# Single-residue variants of a nanobody against an ArsR-type helix-turn-helix protein

The nanobody covers a surface of a bacterial HTH arsR-type domain-containing protein that spans a helical face, neighbouring strands with their connecting loop, and the N-terminal segment. Lysines and arginines lie among nonpolar side chains across this site. All structures and effects on binding described here are computed predictions, not measurements.

Target sequence: MKSLLHPSLDTITVEQVLYALSEPTRLAIFKQLYACQQERNCSFFSDLGQKNNLSHHFKILRESGIIHVRIEGRQRFISLRQAELDKKFSGLLIAIYKNS

Starting nanobody: QVQLQESGGGLVQPGSSLRLSCAASGFTFDDGDMHWVRQAPGKGPEWVSIIDEEGDETNYATSVKGRFSISRDNPSKTLYLQMNSLRPEDSAVYYCARGWVFGDDSSNFLDEFDYRGQGTQVTVSS

Residues are numbered sequentially along each chain, not by an antibody scheme. Each design makes one edit to the incumbent, the best sequence so far, and is compared with it.

## 1. W100L

With W100L applied, binding to the target is predicted to be enhanced. In CDR3, Trp100 rests against target Cys42, Ser55, Phe58 and Arg76. Leucine keeps all but Ser55, reaches target Lys51 and Leu54, and forms a backbone hydrogen bond to Lys51.

Elsewhere, binder Ile50 and Val101 pick up target Arg74 and Gln75, respectively, and binder Glu54 gains a salt bridge to target Lys59. Binder Glu53 no longer lies near the like-charged target Glu63, while binder Phe102 loses target Leu54. The smaller hydrophobic side chain may fit this patch better and let the wider interface settle. W100L is carried forward.

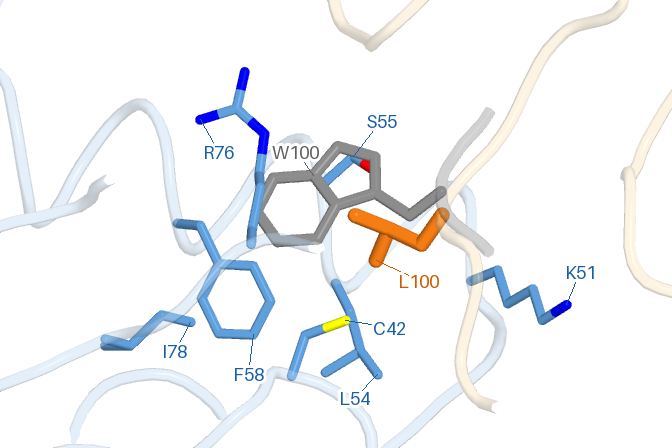
W100L beside target Cys42, Lys51, Leu54 and Phe58, with the old side chain in gray, the new one in orange and target residues in blue. Each close-up shows one of several predicted models, with close polar atoms joined by dashes; a bond that most other predictions lack is treated as absent in the text.

## 2. N59R

The sequence containing N59R is predicted to bind the target far more loosely. Asn59 of CDR2 hydrogen bonds to the backbone of target Gly73, and the arginine variant cannot be placed reliably. A short amide probably suits this close approach better than a long, positive side chain near an already basic surface. Asn59 stays.

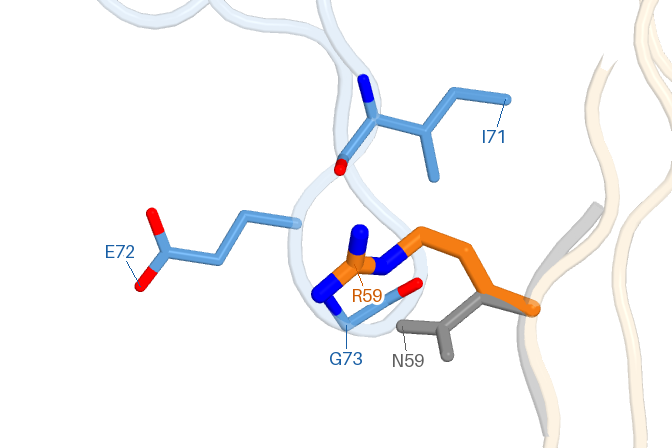
N59R laid onto the incumbent's pose, with target Ile71, Glu72 and Gly73.

## 3. D31I

The D31I design is expected to bind much more weakly than the incumbent. Asp31 of CDR1 forms a hydrogen bond with target His56, which an isoleucine side chain cannot make. Losing this polar contact may contribute, but the variant's binding geometry is too uncertain to confirm it. The edit is dropped.

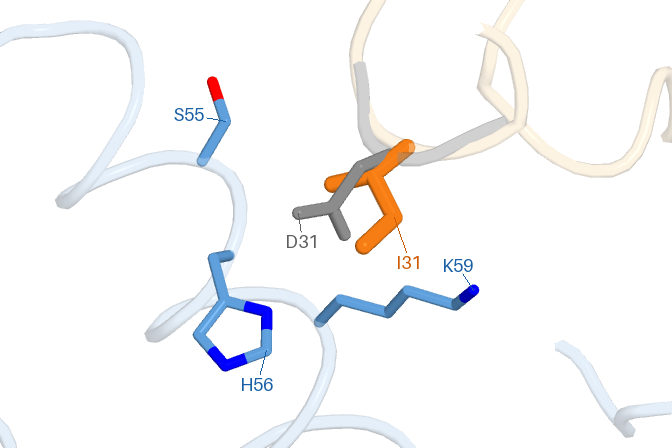
D31I superposed on the incumbent's pose, near target Ser55, His56 and Lys59.

## 4. L100E

The predicted outcome for L100E, relative to the incumbent, is a large loss. Binder Leu100 lies against target Cys42, Leu54 and Phe58, as well as Lys51 and Arg76. No dependable complex emerges with glutamate. Despite the basic residues nearby, burying a carboxylate against the nonpolar part of this patch is probably costly. Leu100 stays.

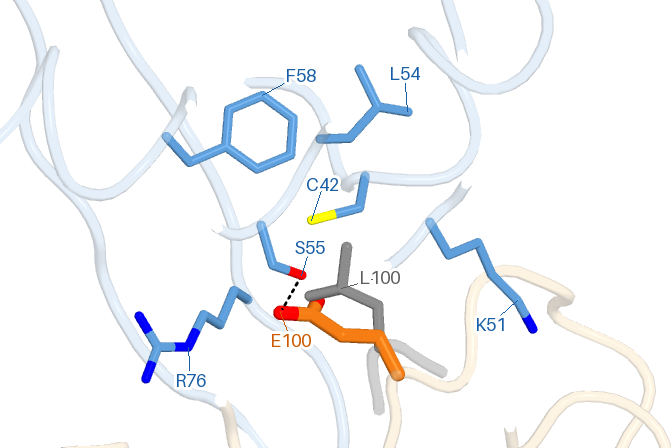
L100E among target Cys42, Lys51, Leu54, Phe58 and Arg76.

## 5. L100F

With L100F applied, modelled binding is reduced. Phenylalanine preserves the hydrophobic character of binder Leu100, but its placement is uncertain, so it is unclear whether the contacts with target Lys51 and Leu54 survive. Tryptophan also trails leucine, suggesting that a rigid aromatic ring fits here less well. The incumbent is unchanged.

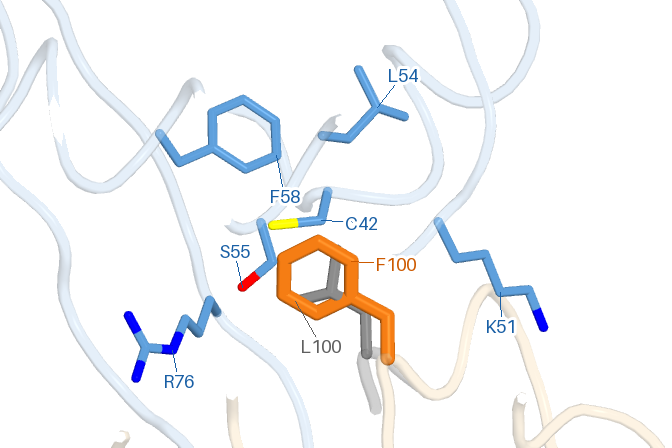
L100F with target Cys42, Lys51, Leu54 and Phe58.

## 6. E57V

The sequence containing E57V is predicted to bind the target more tightly. Glu57 of CDR2 contacts target Arg70 and Ile71 and hydrogen bonds to the Ile71 backbone. Valine gives up that bond and Arg70, nestling instead against target Ser3, Leu4 and Ile71. Binder Asp31 also gains a backbone hydrogen bond to target Ser55, while binder Tyr115 loses its hydrogen bond to target Asn52.

A compact nonpolar side chain plausibly matches the target's leucine and isoleucine better than a charged one. E57V is carried forward with W100L.

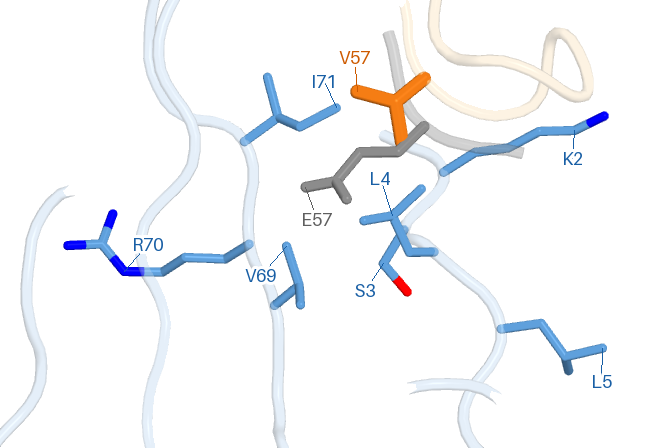
E57V next to target Ser3, Leu4, Arg70 and Ile71.

## 7. D56Q

The D56Q design is expected to bind about as strongly as the incumbent. Asp56 of CDR2 only grazes target Lys2 and Ser3. Glutamine leans on target Leu5, but the salt bridge between binder Glu54 and target Lys59 disappears. These changes may offset each other, and the edit is not kept.

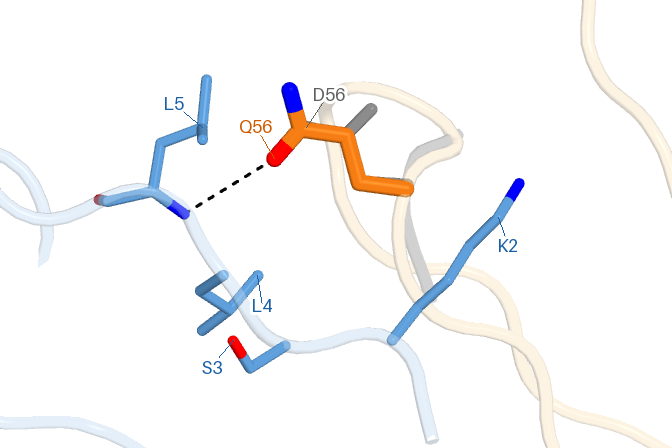
D56Q alongside target Lys2, Ser3, Leu4 and Leu5.

## 8. G103L

Against the incumbent, the computed outcome for G103L is a large loss. Gly103 of CDR3 makes a backbone hydrogen bond to target Gln75. Leucine keeps it and adds contact with target Arg74, but binder Leu100 loses its backbone hydrogen bond to target Lys51. Glycine may permit a loop conformation that a bulky residue disturbs. Gly103 is retained.

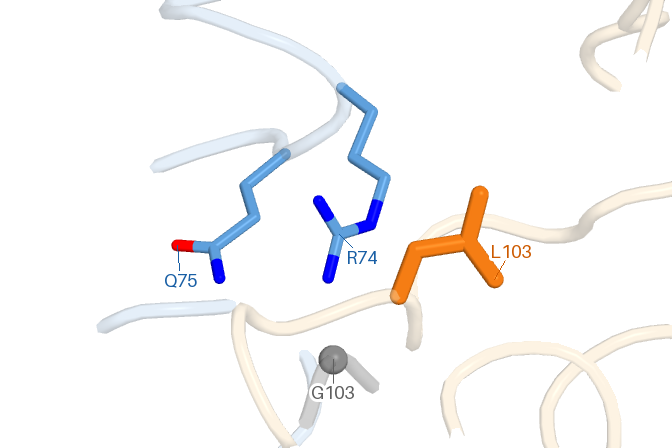
G103L with target Arg74 and Gln75.

## 9. L100I

With L100I applied, predicted binding is sharply reduced. In the current incumbent, Leu100 contacts target Cys42, Lys51, Leu54, Ser55 and Phe58. Isoleucine keeps only Cys42, Ser55 and Phe58 and lacks the backbone hydrogen bond to Lys51. The bond between binder Asp31 and target Ser55 is lost too.

Leucine and isoleucine are isomers, so shape is the likely cause: branching next to the backbone may prevent the same fit. Leu100 stays.

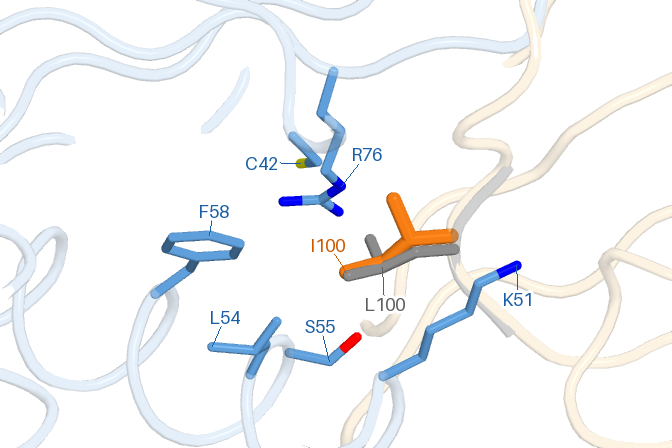
L100I against target Cys42, Lys51, Leu54, Ser55 and Phe58.

## 10. D52F

The sequence containing D52F is modelled as binding far more loosely. Asp52 of CDR2 sits against target Leu4. Although that neighbour is nonpolar, the phenylalanine variant has no well-defined binding mode. There may be too little room for the ring, but the contacts do not establish this. The edit is dropped.

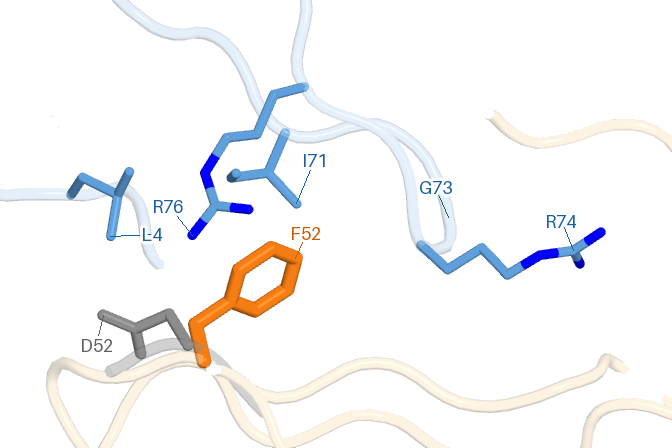
D52F near target Leu4, Ile71, Arg74 and Arg76.

## 11. E112W

The E112W design is predicted to bind much more weakly than the incumbent. Glu112 of CDR3 makes a backbone hydrogen bond to target Lys51, and the variant's contacts cannot be assigned with confidence. Tryptophan removes a negative charge near that lysine and adds bulk that could displace the loop, either of which might matter. Glu112 is retained.

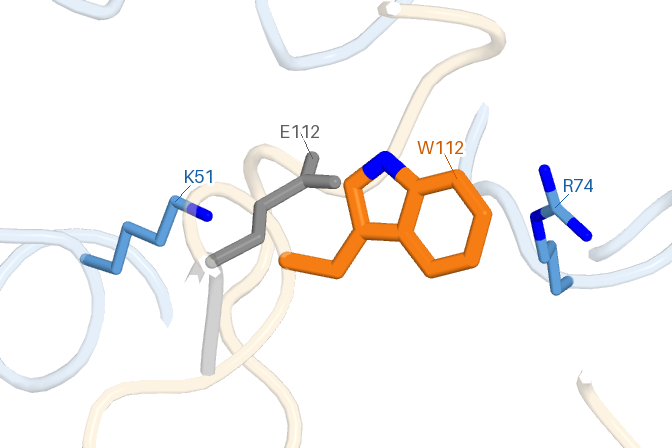
E112W laid onto the incumbent's pose, with target Lys51 and Arg74.

## 12. V57S

The modelled outcome for V57S, compared with the incumbent, is a large loss. Like binder Val57, serine touches target Ser3 and Leu4, but it loses Ile71 and hydrogen bonds to the backbone of target Lys2. Further hydrogen bonds appear from the binder's Asp30 backbone to target Lys59 and from binder Tyr115 to target Asn52.

These polar gains do not compensate. Taken with glutamate, serine suggests that the position favors a nonpolar group spanning target Leu4 and Ile71. Val57 stays.

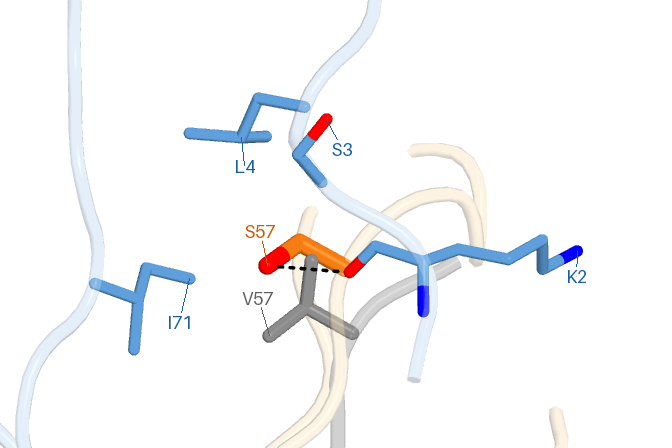
V57S beside target Lys2, Ser3, Leu4 and Ile71.

## 13. V101L

With V101L applied, binding is expected to be greatly reduced. Val101 of CDR3 rests on target Arg74. Leucine instead contacts target Cys42, Lys51, Leu54 and Phe58, the patch that binder Leu100 occupies in the incumbent. This move suggests that the longer side chain shifts the loop into a less favorable arrangement. The edit is not kept.

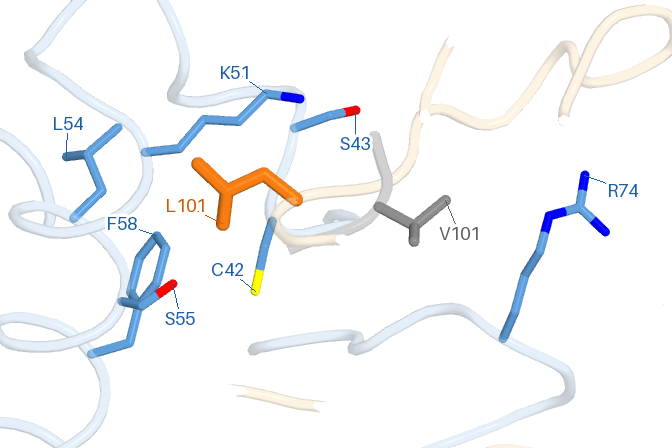
V101L with target Cys42, Lys51, Leu54, Phe58 and Arg74.

## 14. E53Y

The sequence containing E53Y is predicted to bind far more loosely. Glu53 of CDR2 lies against target Lys59 and forms salt bridges with target Arg62 and Arg76. The variant cannot be positioned reliably, but a neutral tyrosine cannot replace those charge pairs, which probably accounts for the decline. Glu53 stays.

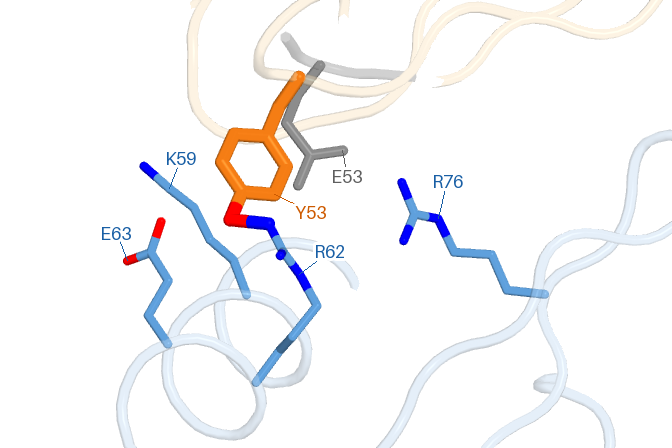
E53Y among target Lys59, Arg62, Glu63 and Arg76.

## 15. E54W

The E54W design is computed to bind more weakly than the incumbent. Glu54 of CDR2 forms a salt bridge with target Lys59, whereas tryptophan merely brushes target Lys59, Arg62 and Glu63. Binder Glu53 also loses its contact with that lysine, although binder Tyr115 regains its hydrogen bond to target Asn52. The ring appears to offer too little packing to repay the lost charge pair. The incumbent stands.

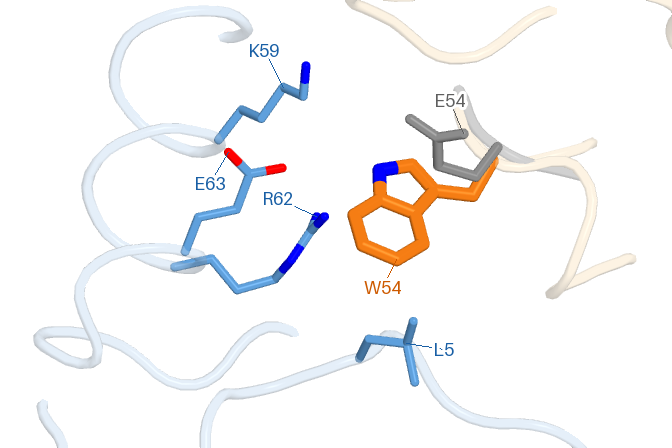
E54W near target Lys59, Arg62 and Glu63.

## 16. D114S

The predicted outcome for D114S, relative to the incumbent, is a gain. Asp114 of CDR3 hydrogen bonds to the backbone of target Asn52, while serine makes only glancing contact with target Lys51 and Asn52. Binder Tyr115 now hydrogen bonds to that asparagine, and binder Phe102 gains a backbone hydrogen bond to target Gln75.

Serine's own contacts do not explain the result. The smaller, neutral residue may act indirectly by letting CDR3 settle. D114S is carried forward.

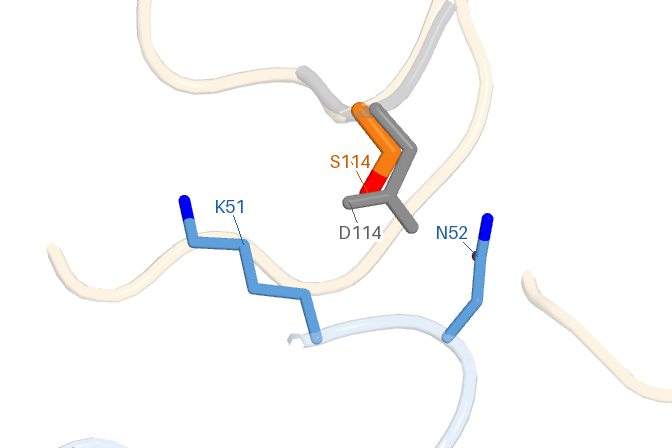
D114S with target Lys51 and Asn52.

## The resulting design and the target's preferences

The best design combines W100L, E57V and D114S. It is predicted to bind far better than the starting nanobody, and its interface is modelled with confidence.

Final sequence: QVQLQESGGGLVQPGSSLRLSCAASGFTFDDGDMHWVRQAPGKGPEWVSIIDEEGDVTNYATSVKGRFSISRDNPSKTLYLQMNSLRPEDSAVYYCARGLVFGDDSSNFLDEFSYRGQGTQVTVSS

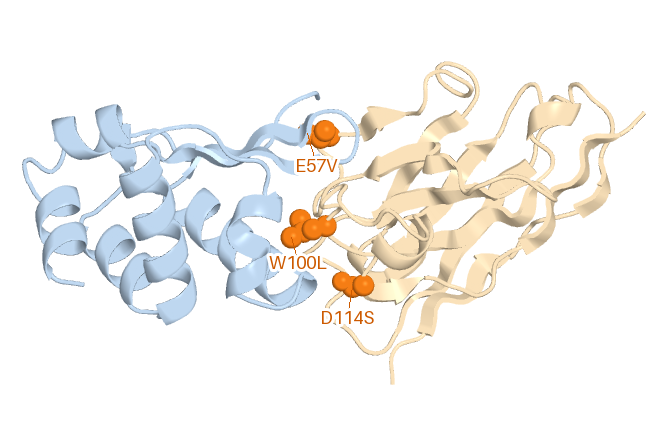
The whole final complex, with the target in pale blue, the binder in pale orange and side chains that differ from the start as orange spheres.

The predictions favor closely fitted aliphatic side chains at two sites. Binder position 100 does best with leucine against target Cys42, Leu54 and Phe58, ahead of tryptophan, phenylalanine, isoleucine and glutamate. Binder position 57 does best with valine against target Leu4 and Ile71, ahead of glutamate and serine.

Around these sites, the favored interface pairs acidic binder residues with basic target residues: Asp33 with Arg76, Glu53 with Arg62 and Arg76, Glu54 with Lys59, and Glu112 with Lys51. Binder Trp47, Ile50, Val101 and Phe109 gather around target Arg74, and binder Phe102 covers target Cys42 and its neighbours. Binder positions 33, 47, 50, 102 and 109 are never varied, so their roles rest on modelled contacts alone.

In the binder, the predictions also favor short polar residues (Asp31, Asp52, Asn59 and Ser114) and keeping Val101 and Gly103 in CDR3. They argue against replacing interface acids with large hydrophobic groups, enlarging the residues at positions 101 and 103, or trading fitted nonpolar contacts for additional hydrogen bonds.